# A minibinder against ribosomal protein bS6

The binder covers one face of the β-sheet of bS6, along with an exposed strand edge and the helix beside it. This surface mixes aliphatic and aromatic side chains with charged ones. The target is the small ribosomal subunit protein bS6 from a Halanaerobiaceae bacterium, and the binder has 89 residues.

Target sequence: MTRLYETAFVLRPDLEEEARDALLERIKGIITDNQGEIVEVDVWGNKKLAYEINKYDTGFYVIMTFKGGTALVKELERNFRILDGVLRSLVINKEG

Starting binder: SEFEEYFEKAKNILKEAFKKALKKYEDEDEIDEDDVTISFANGKKFVMSQSDIIKVLKENGIDVSFFSKNGKEILRKILIEIIALLPPD

This is the structural model for those sequences.
């Protein structure tokens, strides 16, 4: 069943623009390759982290809204755990 | 203000609840549409359903009606802040 989801993910702040853009395109590709539709991409940019992770006290935040099923969500979560450059991520169903 | 006190209280309650959820998720588990998942670079994740989140808040004195139409947006903001508050382990 297709639902409206939102993901917020935090990227390493020291990624060069080209590497960051490639990572964003890869994340978009996971969504579209798994019968998803990207609705909105909202780049928040660098924000201070409340908890320092090794040497990073900032992170680059991106918020994506997408439509998809739970199979897509599972695949996206799997990829967030292994993609280099993704520090943390959140996925939530916006439909209640 | 009273709203800011509610927000900080809810944030702290959920932060602690998510910390306890770290060891309960496996890759074989089915995903519920109601699940909220926070994933980390080290391969670990935290999972709680939205209904469990509401239950935990209610048990700690946070009125569920506070999460009506505007409450979904407030919950979203809390969860985005919690991403940065959870320890890497």
């Amino acid at each position: 069943m297709t639902r409206l989801y939102e993901t917020a993910f935090v990227l390493r702040p020291d990624l060069e623009e080209e590497a960051r853009d490639a990572l964003l395109e890869r994340i978009k590709g996971i969504i579209t390759d798994n019968q998803g539709e990207i609705v909105e991409v909202d780049v928040w940019g660098n924000k201070k982290l409340a908890y320092e992770i090794n040497k990073y006290d900032t992170g680059f935040y991106v918020i994506m809204t997408f439509k998809g099923g739970t199979a897509l969500v599972k695949e996206l979560e799997r990829n967030f755990r292994i993609l280099d450059g993704v520090l943390r991520s959140l996925v939530i169903n916006k439909e209640g | 203000s009273e709203f800011e006190e509610y927000f900080e209280k809810a944030k702290n309650i959920l932060k602690e609840a998510f910390k306890k959820a770290l060891k309960k998720y496996e890759d074989e588990d089915e995903i519920d549409e109601d699940d909220v998942t926070i994933s980390f670079a080290n391969g670990k994740k935290f999972v709680m359903s939205q209904s469990d989140i509401i239950k935990v808040l209610k048990e700690n004195g946070i009125d569920v009606s506070f999460f009506s139409k505007n409450g979904k947006e407030i919950l979203r903001k809390i969860l985005i802040e919690i991403i940065a508050l959870l320890p890497p382990d």

Every structure and binding verdict here comes from computation, not experiment. Each round mutates the parent sequence, the best design up to that point, and is judged against it.

## Round 1: Phe40→Asp/Leu86→Tyr

Phe40, on the binder's strand, lies against the target's Arg88, and loop residue Leu86 hydrogen-bonds to that arginine through its backbone. Predicted binding is weaker, so the parent stays. Both contacts survive, but Asp40 forms no salt bridge despite its complementary charge. Either mutation could be responsible.

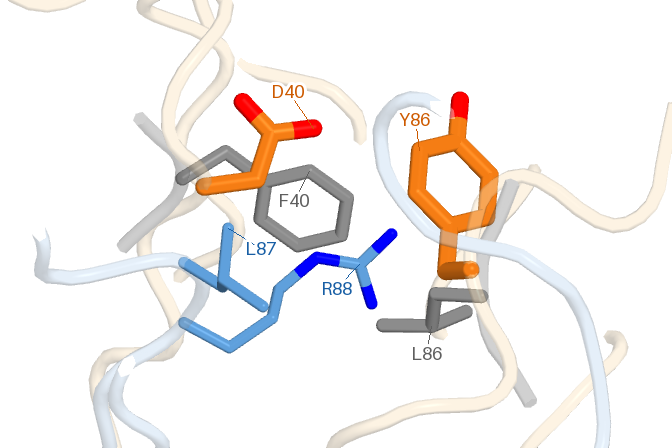
Phe40→Asp/Leu86→Tyr near the target's Leu87 and Arg88, with old side chains gray, new ones orange and target residues blue. Here and below, any dashes link polar atoms that lie close in one sampled model; some don't hold up in repeat predictions, and the text doesn't count them.

## Round 2: Phe40→Arg/Ile83→Met

Phe40 rests on the target's Arg88, while Ile83, in the binder's third helix, touches Arg88 and Leu90. The pair comes out ahead in the prediction and is carried forward. Arg40 still meets Arg88, and Met83 extends to the target's Ala8, Val10, Tyr61 and Ser89. A long, flexible methionine plausibly fills this largely hydrophobic patch better, though the two mutations share the credit.

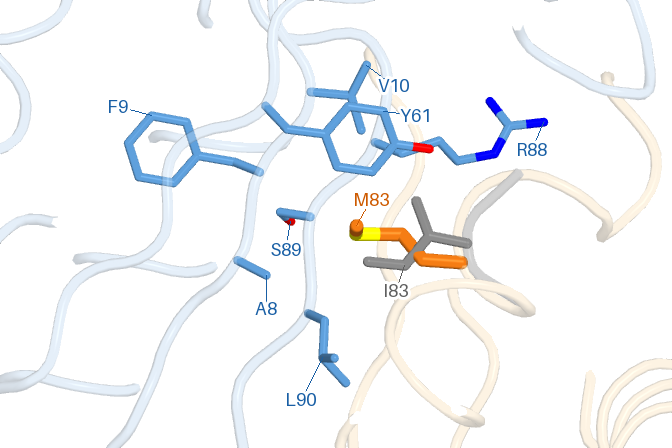
Ile83→Met among the target's Ala8, Val10, Tyr61, Arg88 and Leu90.

## Round 3: Ala41→Ile/Met83→Ile

Ala41 only grazes the target's Arg81, Val86 and Leu87, whereas Met83 spreads across the sheet. This variant falls behind in the prediction and is dropped. Ile41 reaches the target's Asp84, but Ile83 gives up Ala8 and Ser89. Shorter reach may be the cost, although a greasy side chain beside an aspartate could also hurt.

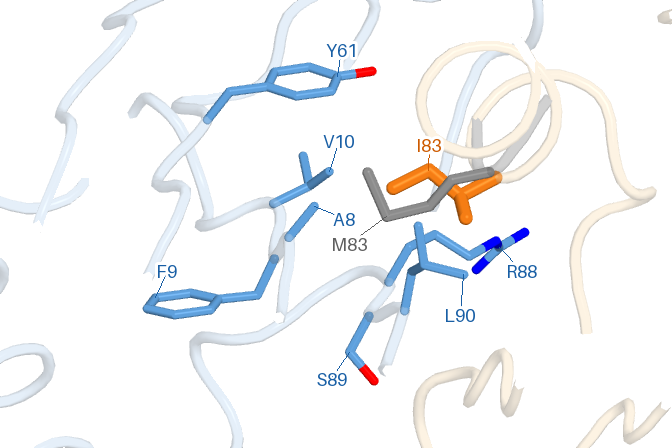
Met83→Ile with the target's Ala8, Val10, Tyr61, Ser89 and Leu90.

## Round 4: Gly43→Ala/Lys45→Phe

These binder loop residues hardly meet the target: Gly43 skims Arg81, and Lys45 skims Glu77. Predicted binding is far weaker, and the parent stands. No reliable complex emerges, so contacts cannot explain the loss. The turn may need glycine's backbone freedom, or have no room for a ring.

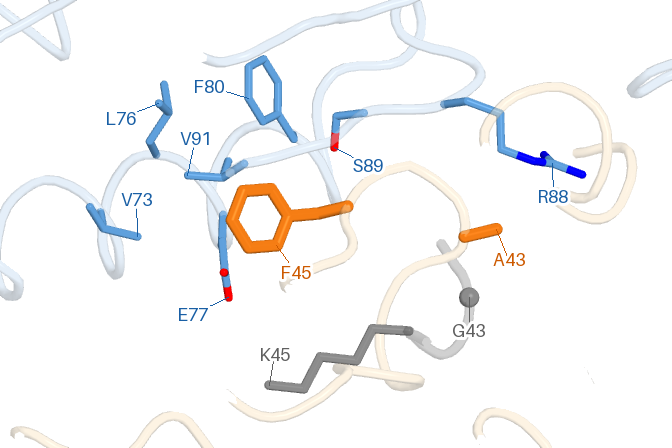
Gly43→Ala/Lys45→Phe laid onto the parent's pose, near the target's Glu77, Phe80 and Ser89.

## Round 5: Ile31→Tyr

Ile31 sits in a binder loop against Thr70, Val73 and Lys74 of the target's helix. The mutant comes out behind in the prediction and is not kept. Tyrosine holds those neighbors and adds the target's Tyr5 and Glu77, so broader contact is not automatically better. Perhaps the ring fits less comfortably than a compact aliphatic group.

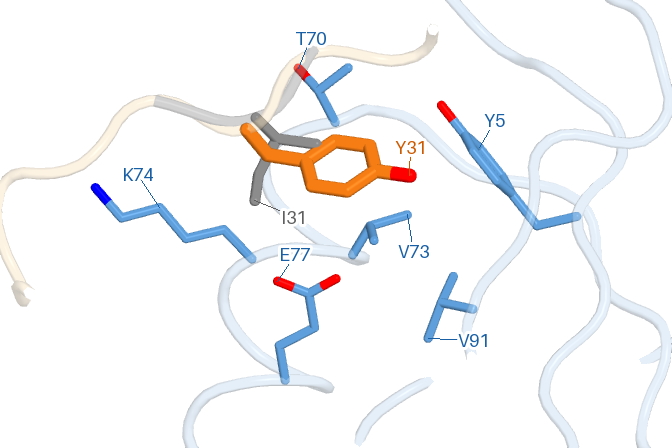
Ile31→Tyr beside the target's Tyr5, Thr70, Val73, Lys74 and Glu77.

## Round 6: Lys45→Pro

Lys45 makes only glancing contact with the target's Glu77. With proline, predicted binding is stronger, and this becomes the parent sequence. Pro45 merely brushes the target's Arg81, and contacts elsewhere thin out, so the interface does not explain the gain. Proline may stiffen the loop in a useful shape.

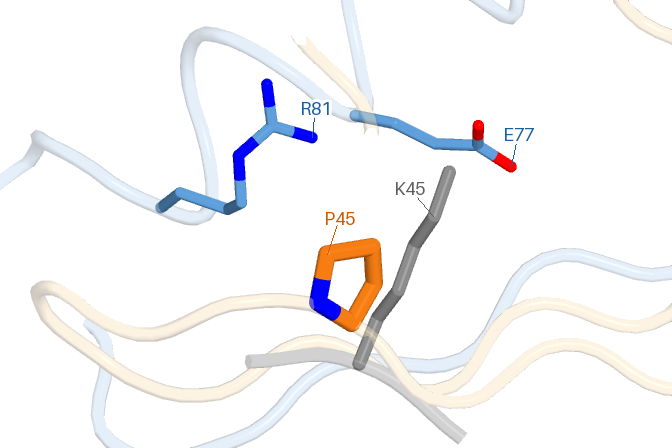
Lys45→Pro near the target's Glu77 and Arg81.

## Round 7: Ile31→Leu/Met83→Gly

Ile31 leans on the target's Thr70, Val73 and Lys74, and Met83 covers the patch around Val10 and Leu90. The variant comes out far behind in the prediction and is discarded. Leu31 loses Thr70, while Gly83 retains only the backbone hydrogen bond to Arg88. Emptying that patch, with a residue that also destabilizes helices, is the likelier cause, though it is not isolated.

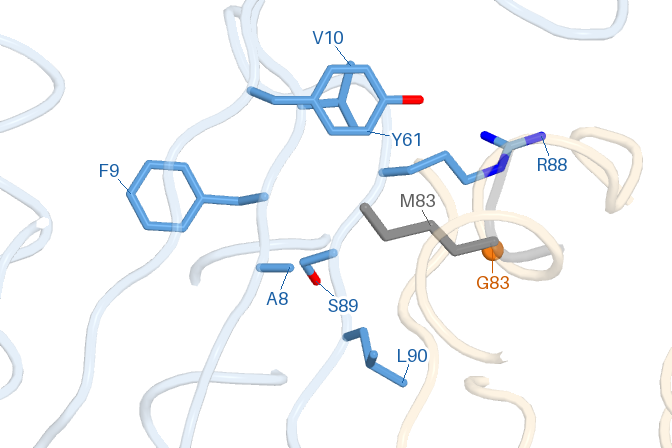
Met83→Gly over the target's Ala8, Val10, Tyr61, Arg88 and Leu90.

## Round 8: Arg40→Phe

Arg40 lies alongside the target's Arg88, and this mutation restores the starting residue. Predicted binding weakens, so arginine stays. Phenylalanine touches the same partner, leaving the reason unclear, but arginine evidently has value of its own here. Guanidinium groups can stack despite their like charge, which is one possible explanation.

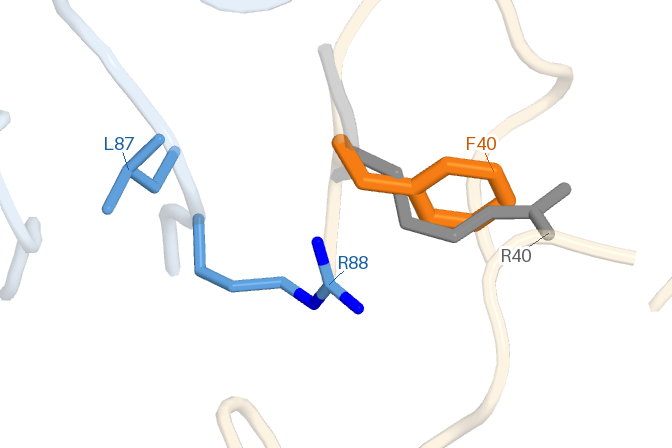
Arg40→Phe beside the target's Leu87 and Arg88.

## Round 9: Ala41→Asn/Gln50→Met

In this parent, Ala41 pairs backbone to backbone with the target's Leu87. Gln50, in the binder's second helix, touches the target's Ile92 and hydrogen-bonds to the Asn93 backbone. The prediction is about level, and the parent is retained. Asn41 adds hydrogen bonds to the target's backbone at Leu83 and Val86, while Met50 keeps Ile92 but loses Asn93. The effects may cancel, or both may be small.

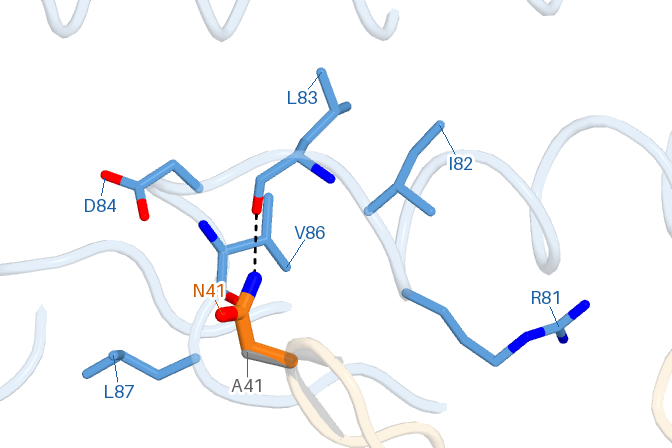
Ala41→Asn near the target's Leu83, Val86 and Leu87.

## Round 10: Asp35→Ile

Asp35, on the binder's strand, scarcely reaches the target's Val91. Isoleucine comes out behind in the prediction and is rejected. It gets no better hold on Val91, so the contacts offer no explanation. A hydrophobic group left unburied may simply be a poor trade for a charge.

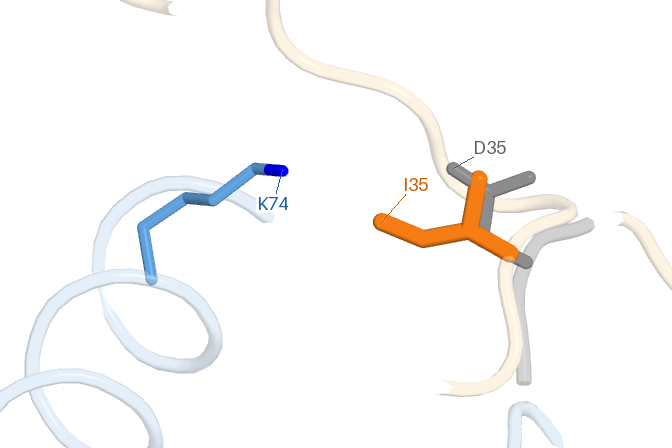
Asp35→Ile with the target's Lys74.

## Round 11: Ile31→Tyr/Arg40→Phe

Ile31 contacts the target's Thr70, Val73 and Lys74, and Arg40 contacts its Arg88. Predicted binding is far weaker, leaving the parent in place. Both aromatic replacements keep the same partners. Each was unfavorable alone, and their penalties appear to accumulate.

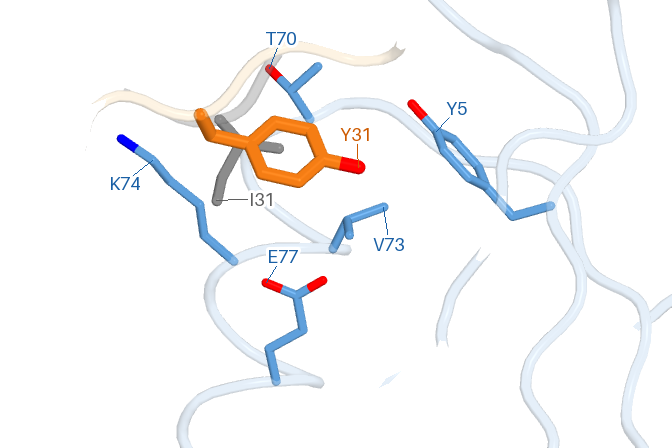
Ile31→Tyr against the target's Thr70, Val73 and Lys74.

## Round 12: Glu33→Ile/Arg40→Ser

Loop residue Glu33 forms a salt bridge with the target's Arg3 and a backbone hydrogen bond to Asn93, while Arg40 flanks the target's Arg88. The pair lands far behind in the prediction and is set aside. The binder can no longer be placed with confidence. Isoleucine cannot make the salt bridge and serine offers Arg88 little surface, so either could contribute.

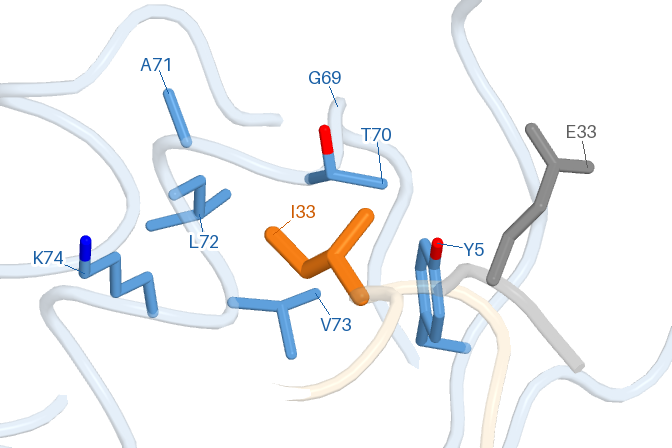
Glu33→Ile superimposed on the parent's pose, near the target's Tyr5, Thr70 and Val73.

## Round 13: Leu86→Gln

Leu86 follows the binder's third helix, its backbone hydrogen-bonded to the target's Arg88. Predicted binding becomes much weaker, so leucine remains. Gln86 loses that bond and only skirts the target's Tyr51, Glu52, Ile53 and Arg88, while the binder's distant Ile31 slips off Thr70 and Val73. Leucine's side chain may help hold the backbone in position.

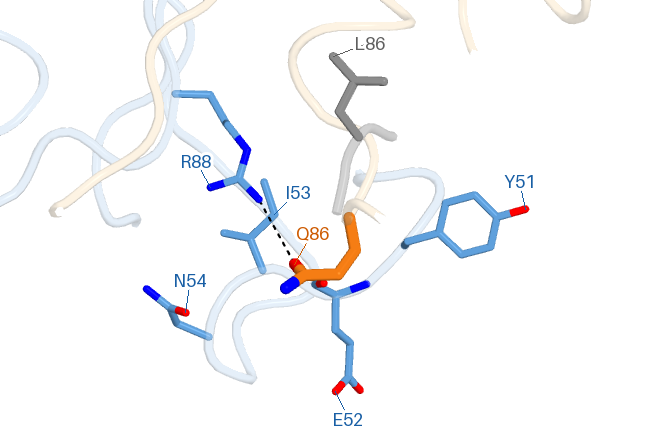
Leu86→Gln near the target's Tyr51, Glu52, Ile53 and Arg88.

## Round 14: Ser39→Gly/Leu85→Glu

Ser39 pairs its backbone with the target's Ser89, and Leu85, ending the binder's third helix, touches the target's Tyr51. This combination comes out ahead in the prediction and becomes the parent sequence. Gly39 keeps the pairing and adds a backbone hydrogen bond to Ser89, while Glu85 contacts both Ala50 and Tyr51. The binder's Tyr25 and Asp27 also engage the target's Lys74, and Asp27 forms a salt bridge with Arg81. Glycine may let the strand settle closer, but neither mutation is tested alone.

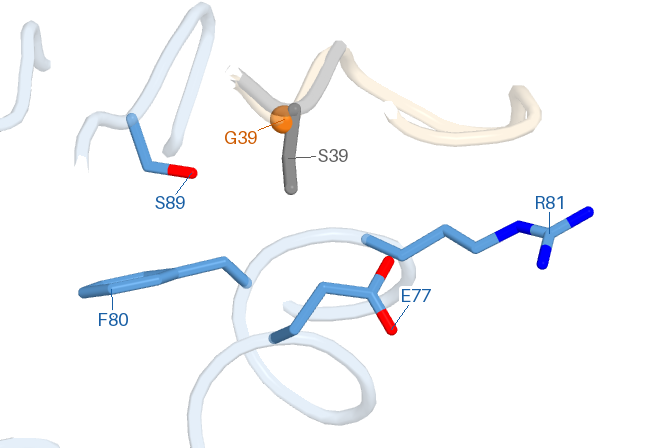
Ser39→Gly beside the target's Glu77, Phe80, Arg81 and Ser89.

## Round 15: Glu33→Met/Leu86→Tyr

Glu33 holds its salt bridge to the target's Arg3 and also contacts Thr70 and Asn93; Leu86's backbone bonds to Arg88. Predicted binding is far weaker, and neither mutation is kept. The complex has no dependable arrangement. Losing the charge at position 33 is a plausible cause, but Tyr86 was also part of the setback in round 1.

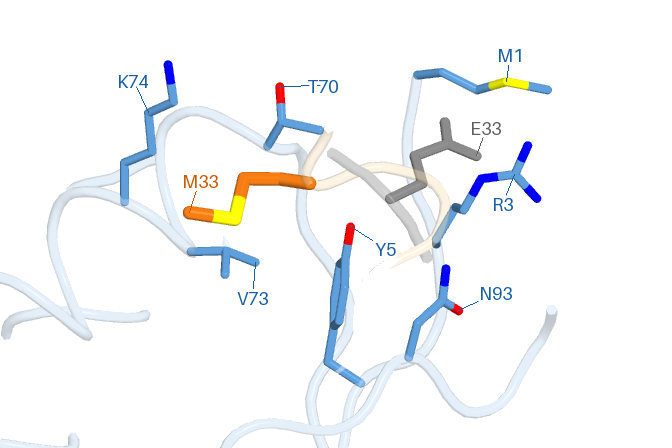
Glu33→Met with the target's Arg3, Thr70 and Asn93.

## Round 16: Ala41→Arg

Ala41 meets the target's Leu87 through backbone pairing. The prediction hardly moves, and the parent is unchanged. Arg41 preserves the pairing and adds a salt bridge and hydrogen bond to the target's Asp84. Desolvating and ordering a long charged side chain may use up what those contacts earn.

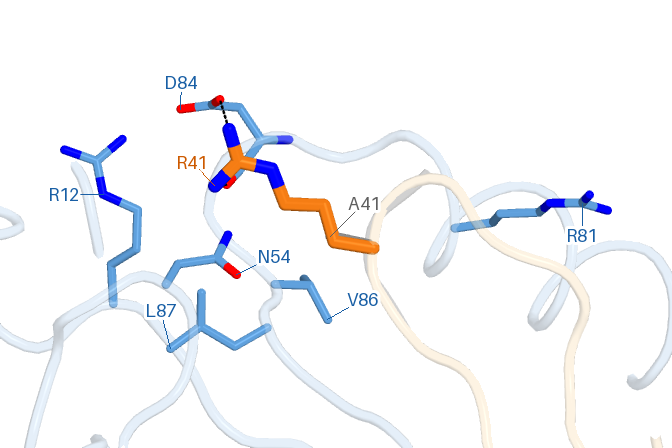
Ala41→Arg near the target's Asp84, Val86 and Leu87.

## Round 17: Ile31→Trp/Ile38→Tyr

Ile31 rests against the target's Val73 and Lys74, and Ile38, on the binder's strand, against Leu90. The variant comes out far behind in the prediction and is dropped. No trustworthy bound structure results. Large rings could crowd either site, and tryptophan would echo tyrosine's poor showing at position 31.

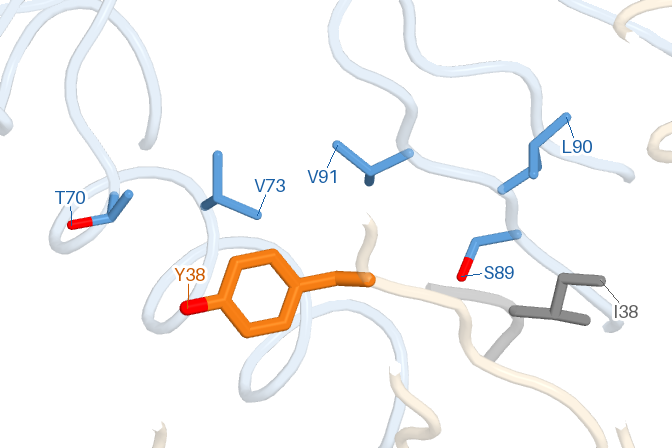
Ile31→Trp/Ile38→Tyr is shown at position 38, overlaid on the parent's pose near the target's Ser89, Leu90 and Val91.

## The final design

The best design is that of round 14, carrying Ser39→Gly/Phe40→Arg/Lys45→Pro/Ile83→Met/Leu85→Glu. Its predicted binding is far stronger than the starting binder's, and its interface is modelled with confidence.

Final binder: SEFEEYFEKAKNILKEAFKKALKKYEDEDEIDEDDVTIGRANGKPFVMSQSDIIKVLKENGIDVSFFSKNGKEILRKILIEIMAELPPD

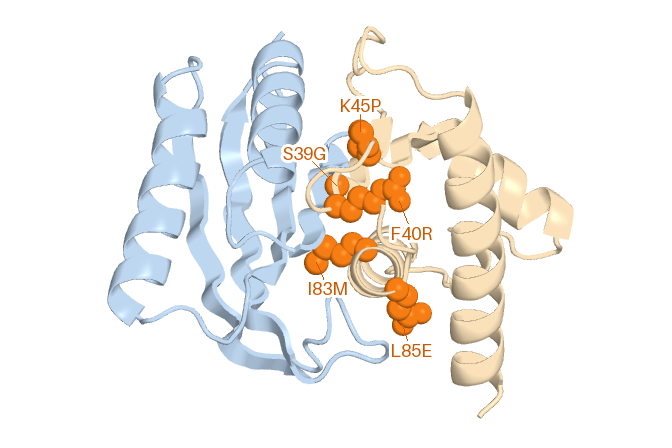
The final complex, with the target pale blue, the binder pale orange and side chains that differ from the start as orange spheres.

## What bS6 wants from a binder

The predictions favor a strand that pairs with the target's sheet edge, with binder residues 37, 39 and 41 bonding to Val91, Ser89 and Leu87. Across the sheet, they favor hydrophobic cover: Val36 on the target's Ile92, Ile38 and Leu79 on Leu90, Ile80 on Trp44 and Tyr61, and a long, flexible Met83 reaching Ala8 and Val10.

Around the rim, the favored design pairs binder Glu33, Asp27 and Arg76 with the target's Arg3, Arg81 and Glu6, respectively. Single mutations support the binder's compact Ile31, charged Asp35, Arg40 beside the target's Arg88, Pro45 in the loop and Leu86 after the helix. Gly39 and Glu85 are supported only as a pair, and extra polar contacts from position 41 bring no clear predicted benefit.

The predictions argue against aromatic rings at binder positions 31 and 40, isoleucine at 35 and glutamine at 86. On the weaker evidence of double mutants, they also discourage shortening Met83, removing Glu33's charge, and adding bulk at positions 38, 43 or 45.